# Designing a nanobody against a Flavobacteriaceae receiver domain

The target is the receiver domain of a two-component system response regulator from Flavobacteriaceae.

Target sequence: MKMIQILIIEDDDVTNFITETKLNEIGLHHIAIVTNGQMGIDYLKGNDCPDLILLDINMPILDGWEFLAAKKRLGLCPNIPIIITTSSGRPEDRFKATTFKDIYEYLEKPVNFDVLQRLLLNLEKKKLEC

Starting nanobody, numbered sequentially along the chain: QVQLVESGGGLVQAGGSLRLSCAASGFTSDDYYVAWYRQAPGKEREWVAAISTSGGYTKYADSVKGRFTISRDNAKNTVYLQMNSLKPEDTAVYYCYVVADKKYWGQGTQVTVSA

Co-folded model of the target and the binder:
């Protein structure tokens, strides 16, 4: 069992349940869930950096774009891969994601779990090689 | 066409029990997650419980833990919500919610808990 630490930033309870369930099914159990961008920033300030961030864009209080901007401005956990998840299919949102260097992948909801699993296994493999 | 049909709502005295059913049909995928939501008058719709496709994983809102049990019978494509020790604050319209290829809502069933 690998010790990948995952931070999920997502306000929807059912989405969080599905994501956590799918991660547990492939042996990934070190998961923290926060429900808005400000709690995400607070987590990064108060804890060791995760190995991966799963970030929903559309959230109350501090949205995913505001989270990314604040993380960059504050220099928190640089070079940690971020997978964006979103209900938006707008091309301008996908383009906006390319302006942040930490974005590893952009996934529209409902997330194709075969794609997500493949991405996560690649990241786990890279961690072992370090 | 996907269809979600809730049943089992009604009027019950506080401390009583009800079992809600959500019969699901028409999905092209056999990998789907089911949740129950509820909406009391004048309030936002809130999540109550969720169950994984296999039934191996369940999760509950804090307000219902220990009183409500979600279960599923995949042979019947039906999900149940057993509601015990009901309280007047449980009064709401209860909705079945399915996440598969898309997100689907049922029509809702009324649960009324009298003092």

None of these binders has been made or tested, so every structure and binding effect is a prediction.

## Design 1: Y57L

Relative to the parent, here the starting nanobody, Y57L makes the predicted interaction weaker. The binder's Tyr57, in CDR2, lies against the target's Phe17, Thr21, Asn24 and Glu25. With leucine, no reliable complex emerges. A branched, nonpolar side chain may suit this partly polar patch poorly, and tyrosine stays.

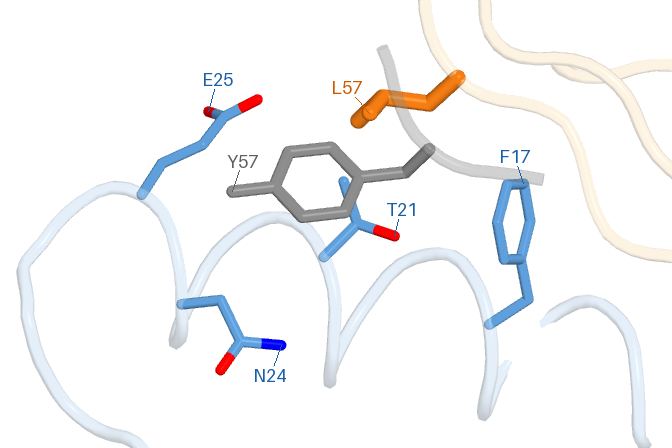
Y57L beside the target's Phe17, Thr21, Asn24 and Glu25, with the old side chain gray, the new one orange and target residues blue. These views use one predicted model apiece and draw its polar contacts as dashes; the discussion ignores those that don't recur across predictions.

## Design 2: S52H

S52H is predicted to reduce affinity compared with the parent. The small Ser52 of CDR2 rests against the target's Phe17, whereas the histidine variant cannot be placed on the target with confidence. An imidazole ring may need more room than this spot offers, so serine is kept.

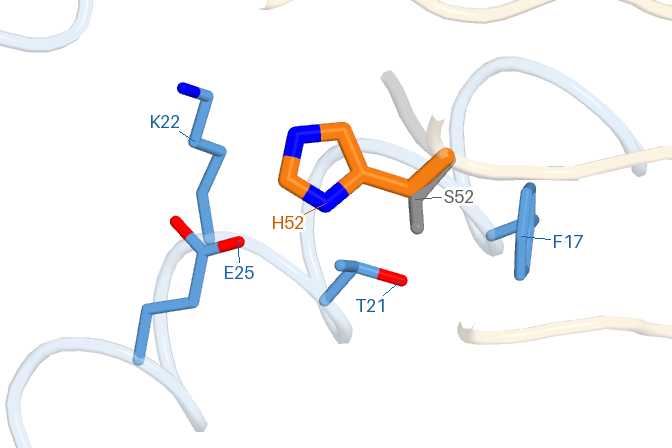
S52H near the target's Phe17, Thr21, Lys22 and Glu25.

## Design 3: Y57N

With Y57N in place, the modelled nanobody engages the target about as well as the parent does. Asparagine keeps tyrosine's contacts with the target's Phe17 and Thr21 but loses Asn24 and Glu25. Those lost contacts seem dispensable, and the contrast with leucine suggests that polarity matters more here than size. Without a gain, the parent is unchanged.

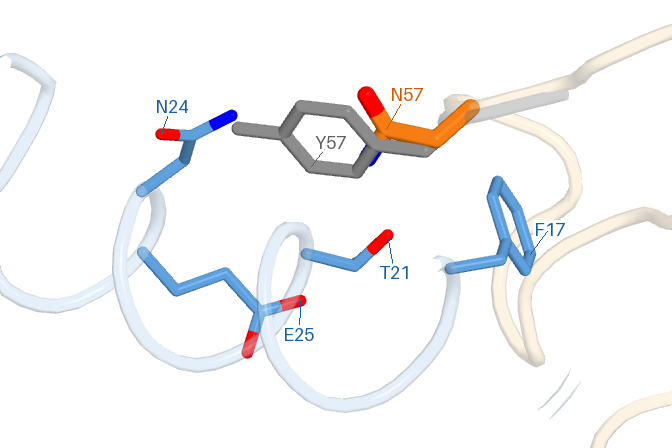
Y57N beside the target's Phe17, Thr21, Asn24 and Glu25.

## Design 4: Y33D/K59F

Think of Y33D/K59F as a predicted downgrade to binding. In the parent, Tyr33 of CDR1 covers the target's Phe17, Ile18, Thr21 and Lys22, while Lys59 of CDR2 touches Phe17 and forms a salt bridge with Glu20. The variant has no dependable binding mode and is dropped. Putting a charge against nonpolar residues could be costly, as could losing the salt bridge.

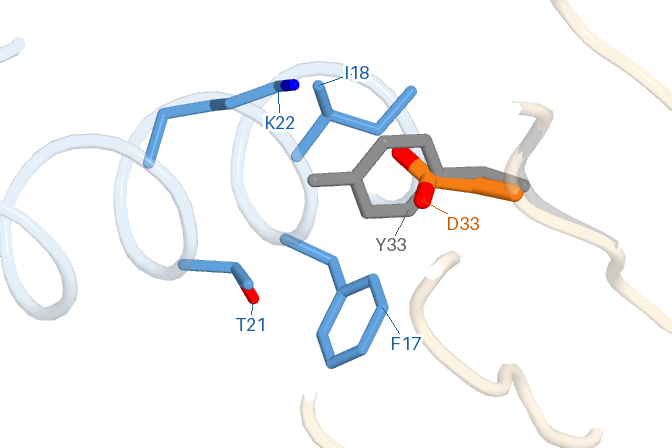
Y33D, laid onto the parent's pose, with the target's Phe17, Ile18, Thr21 and Lys22.

## Design 5: Y33S/D101N

Y33S/D101N makes the computed interaction weaker than the parent's. Serine removes the ring that spans the target helix from Phe17 to Lys22, and asparagine neutralizes the binder's Asp101, a CDR3 residue with no stable target contact. The resulting complex is uncertain. Lost packing is a plausible cause, though the pairing leaves that unproven, and neither mutation is kept.

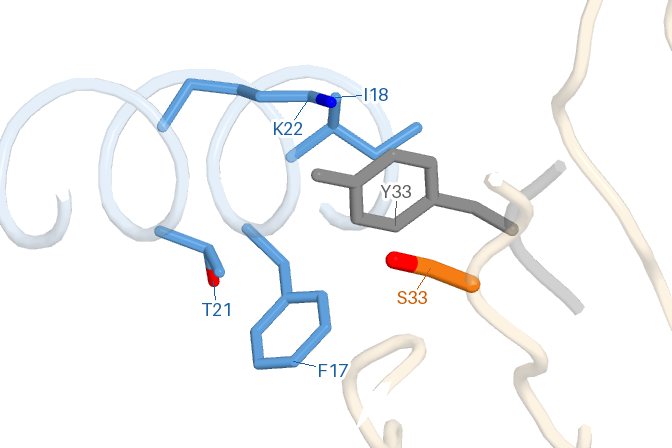
Y33S facing the target's Phe17, Ile18, Thr21 and Lys22.

## Design 6: D31I/T58I

D31I/T58I is expected to lower affinity relative to the parent. The binder's Asp31, in CDR1, forms a salt bridge with the target's Lys22 that isoleucine cannot make, while Thr58 of CDR2 only grazes Phe17. No trustworthy pose remains. The missing charge pair may be responsible, but position 58 could contribute, and both mutations are discarded.

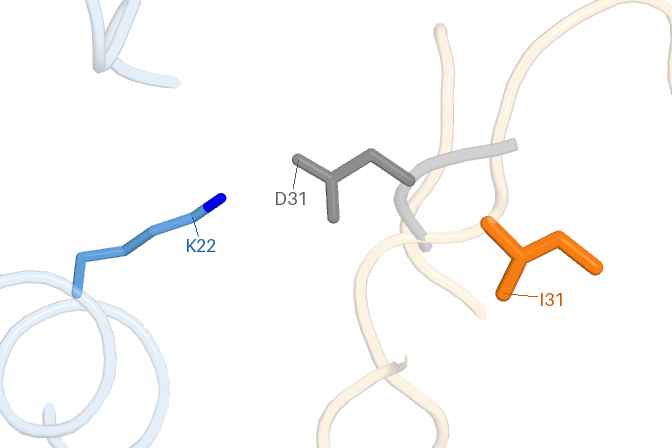
D31I, laid onto the parent's pose, near the target's Lys22.

## Design 7: Y97S

With Y97S, the target is predicted to be engaged less well than by the parent. Tyr97 of CDR3 packs against the target's Val14, and serine leaves the binding mode unresolved. The large ring may shield that valine or support the nanobody's own structure, so it stays.

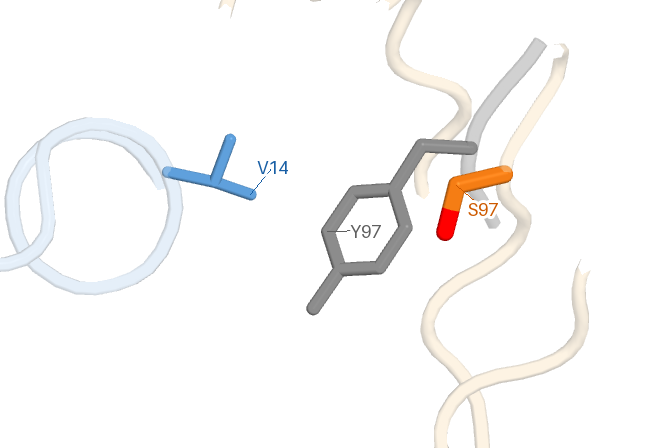
Y97S near the target's Val14.

## Design 8: A50V/I51Y

A50V/I51Y amounts to a downgrade in predicted binding. In CDR2, Ala50 sits against the target's Phe17 and Ile51 just brushes it. With both enlarged, the nanobody finds no convincing placement. Valine might crowd Phe17, or tyrosine might disturb the nanobody's fold, and the parent stands.

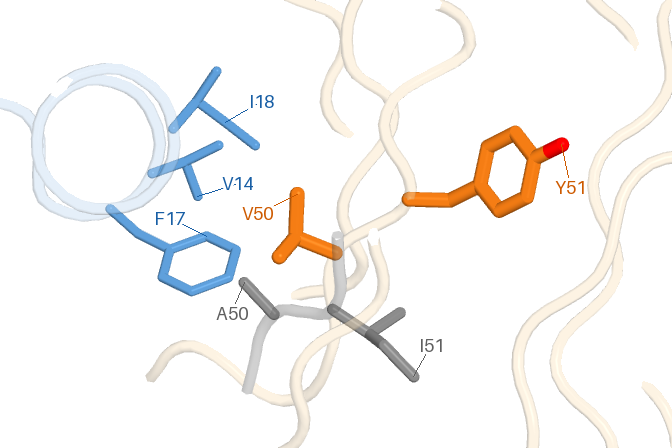
A50V/I51Y with the target's Val14, Phe17 and Ile18.

## Design 9: K103Y

Relative to the parent, K103Y makes the predicted interaction far stronger. Lys103 of CDR3 has no lasting target contact, but tyrosine packs against Lys109 and Pro110 in a target loop. The binder's Val99 now also meets Pro110, and its Ala35 meets Val14.

Aromatic rings pack well against proline and the hydrocarbon stem of lysine, and removing a positive charge near the target's Lys109 may help too. This design becomes the parent.

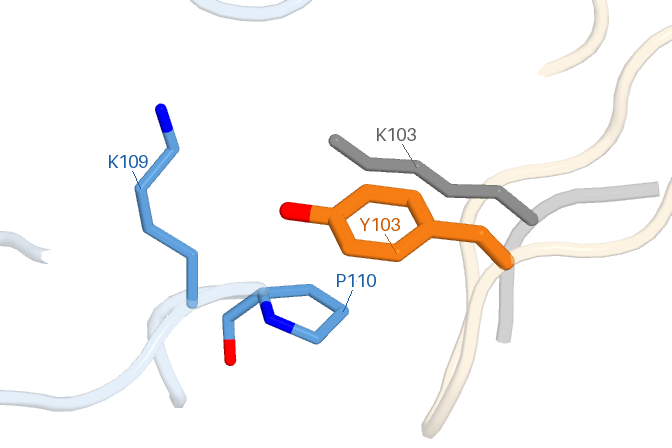
K103Y beside the target's Lys109 and Pro110.

## Design 10: Y33N/T58F

Y33N/T58F is predicted to roughly preserve the parent's affinity. Asn33 retains contact with the target's Ile18 but gives up Phe17, Thr21 and Lys22. Phe58, like the threonine it replaces, only skims Phe17, and the binder's Tyr57 picks up the target's Asn24.

The contacts do not explain why so much lost packing is tolerated, but a ring at position 33 is evidently not essential in this combination. The parent is retained.

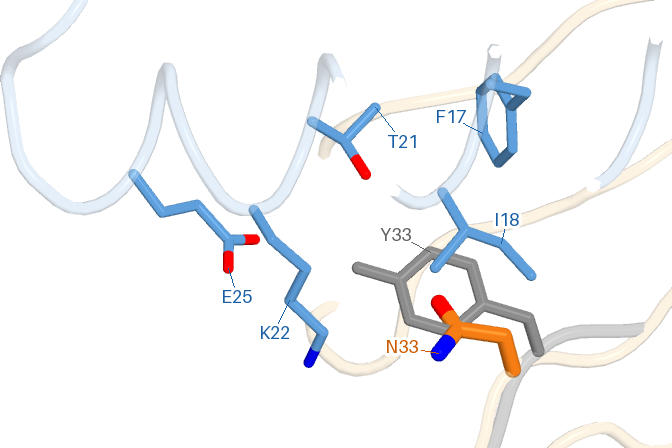
Y33N facing the target's Phe17, Ile18, Thr21, Lys22 and Glu25.

## Design 11: I51V/D101L

With I51V/D101L in place, the modelled binder engages the target less well than the parent. Before and after, its position 51 only grazes the target's Phe17, and position 101 only grazes Pro110. These contacts offer no explanation for the loss, and the pair is set aside.

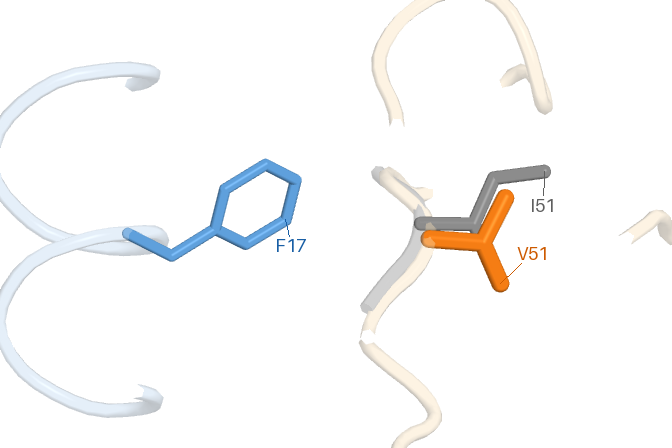
I51V near the target's Phe17.

## Design 12: D31L/A50S

Think of D31L/A50S as a major downgrade to predicted binding. Leucine removes the salt bridge to the target's Lys22, and serine adds a hydroxyl where the binder's Ala50 meets the nonpolar ring of Phe17. No credible complex is found. Either mismatch could account for this, and neither mutation goes forward.

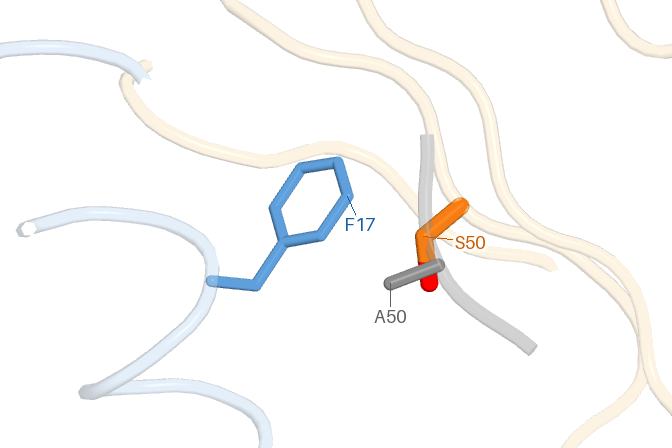
A50S beside the target's Phe17.

## Design 13: Y33F/T53S

Y33F/T53S makes the computed interaction stronger than the parent's. Phe33 covers the same target residues as tyrosine: Phe17, Ile18, Thr21 and Lys22. Position 53, in CDR2, makes no persistent contact as threonine or serine.

Shedding a partly buried hydroxyl could help, as could a change in CDR2 flexibility, but the unchanged contacts cannot tell us which. Both mutations enter the parent.

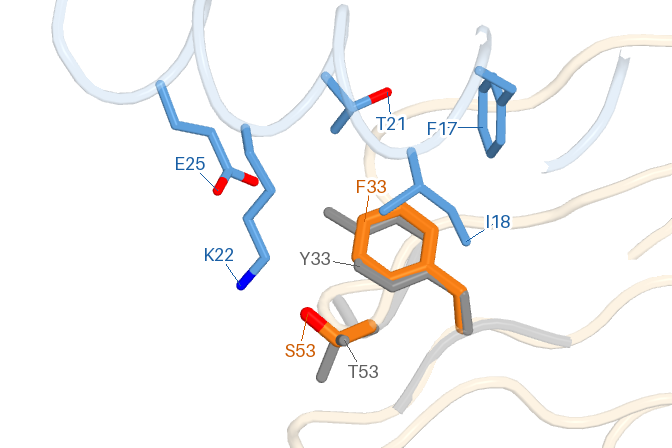
Y33F/T53S with the target's Phe17, Ile18, Thr21, Lys22 and Glu25.

## Design 14: Y57R/K59I

Y57R/K59I is predicted to enhance affinity over the parent. By this stage, Tyr57 packs against the target's Phe17 and Thr21, and Lys59 against Phe17 alone. Arg57 keeps that packing and adds a salt bridge to Glu20 and a hydrogen bond to Thr21, while Ile59 still meets Phe17. The binder's framework Trp47 gains a hydrogen bond to the target's Asp13, although Tyr97 loses contact with Val14.

Arginine's long stem and charged tip seem suited to this mixed patch, and isoleucine is a natural partner for an aromatic ring. The mutations share the credit, and this design becomes the parent.

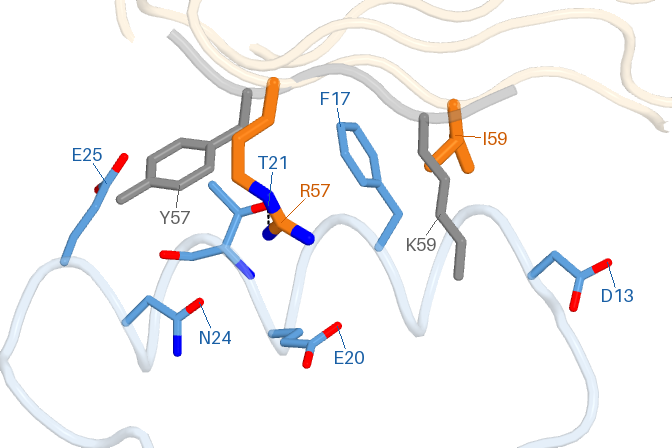
Y57R/K59I with the target's Asp13, Phe17, Glu20, Thr21, Asn24 and Glu25.

## Design 15: D31T/I51P

With D31T/I51P, the target is predicted to be engaged far less well than by the parent. Thr31 merely brushes the target's Lys22, with no salt bridge, and Pro51 grazes Phe17 as isoleucine does. The binder's Phe33 also loses Phe17, and Arg57 loses its packing and hydrogen bond with Thr21. The missing charge, a backbone distorted by proline, or both may loosen the fit. The pair is rejected.

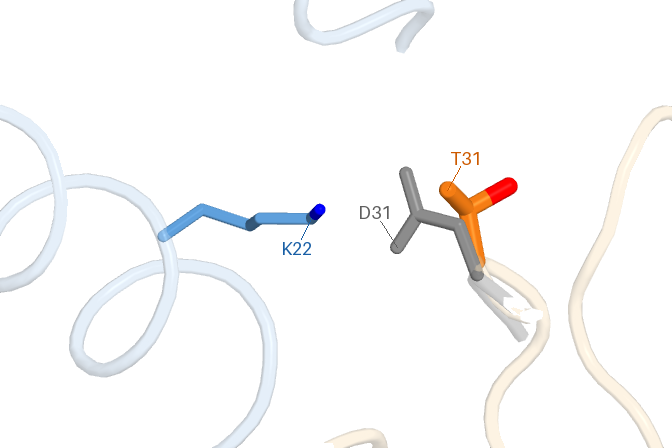
D31T near the target's Lys22.

## Design 16: V99E

V99E is a downgrade to modelled binding. Val99 of CDR3 touches the target's Ile18 and Pro110, and glutamate contacts the same residues. Neither can pair with a carboxylate, so the likely cost is taking a charge out of water without compensation. Valine stays.

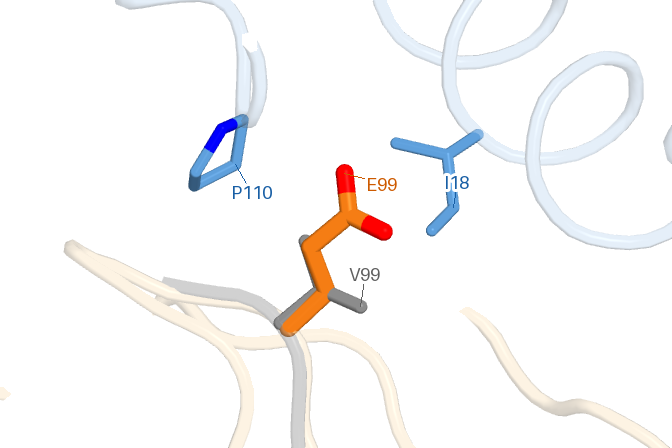
V99E beside the target's Ile18 and Pro110.

## Design 17: F33V/Y103V

Relative to the parent, F33V/Y103V makes the predicted interaction much weaker. Val33 keeps the target's Phe17 and Thr21 but loses Ile18 and Lys22, while Val103 keeps Pro110 but loses Lys109. The binder's Asp31 leaves Lys22 and ends up near the like-charged Glu25, and its Ala35 and framework Tyr37 lose Val14.

New contacts, a hydrogen bond from the binder's Ser53 to Glu25 and packing of Ile59 against Val14, do not compensate. Shrinking both side chains seems to let the nanobody shift, so the rings are kept.

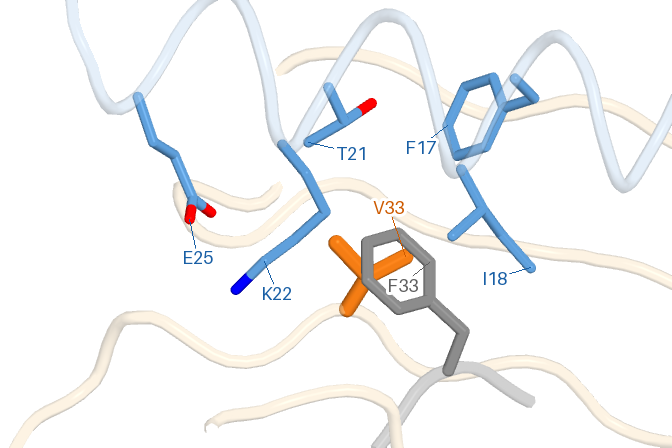
F33V facing the target's Phe17, Ile18, Thr21, Lys22 and Glu25.

## Design 18: A35G/K102R

A35G/K102R is expected to reduce affinity compared with the parent. Glycine removes the methyl group with which Ala35, in CDR1, meets the target's Val14, while position 102 of CDR3 only skims Pro110 as lysine or arginine. The binder's Tyr37 also loses Val14, and Trp47 loses its hydrogen bond to Asp13. A gap beside Val14 may loosen this region, though the arginine's effect is not isolated. Neither mutation is kept.

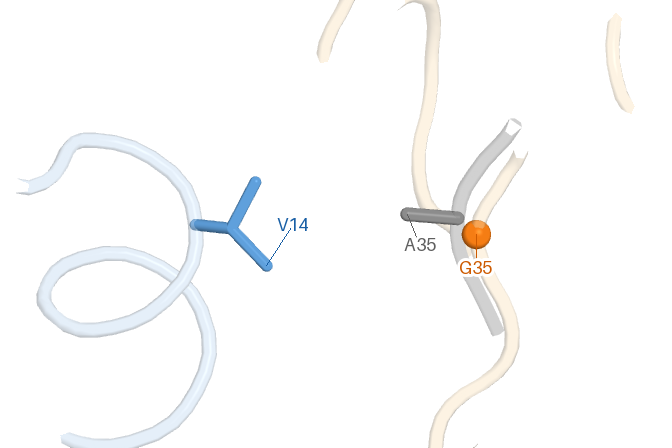
A35G near the target's Val14.

## The final design

The best design is Design 14, which carries Y33F/T53S/Y57R/K59I/K103Y. Its interface is modelled with confidence, and it is predicted to bind far better than the starting nanobody.

Final sequence: QVQLVESGGGLVQAGGSLRLSCAASGFTSDDYFVAWYRQAPGKEREWVAAISSSGGRTIYADSVKGRFTISRDNAKNTVYLQMNSLKPEDTAVYYCYVVADKYYWGQGTQVTVSA

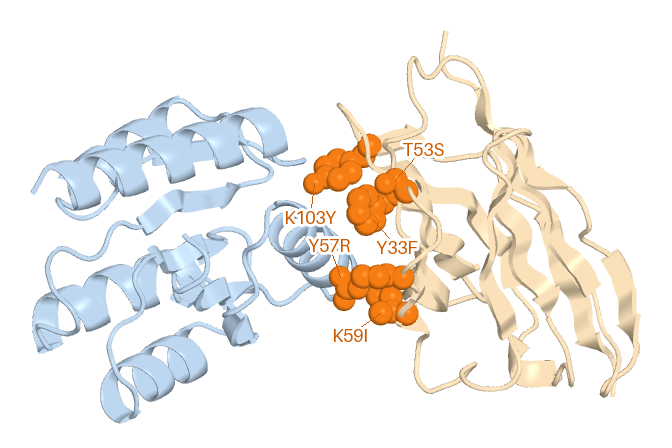
The final complex, with the target pale blue, the binder pale orange and side chains that differ from the start as orange spheres.

## What this target wants from a binder

The predictions favor nonpolar cover for the target helix at Val14, Phe17 and Ile18. The binder's Ala35, Tyr37 and Trp47 surround Val14, its Phe33, Ala50 and Ile59 meet Phe17, and its Phe33 and Val99 cover Ile18. Phenylalanine is the choice at position 33, although asparagine is tolerated in one combination. The clearest gain from a single mutation comes from tyrosine at 103, which extends the interface to the target's Lys109 and Pro110.

Around this core, the predictions favor complementary polar groups: the binder's Asp31 for Lys22, Arg57 for Glu20 and Thr21, and Trp47 for Asp13.

Single mutations argue against a charge like glutamate's at binder position 99, a bulky histidine at 52, leucine at 57 and serine at 97. Paired mutations suggest, less firmly, that a binder should avoid losing the acid at 31, replacing Ala35, Ala50 or Ile51, or shrinking the rings at 33 and 103 together.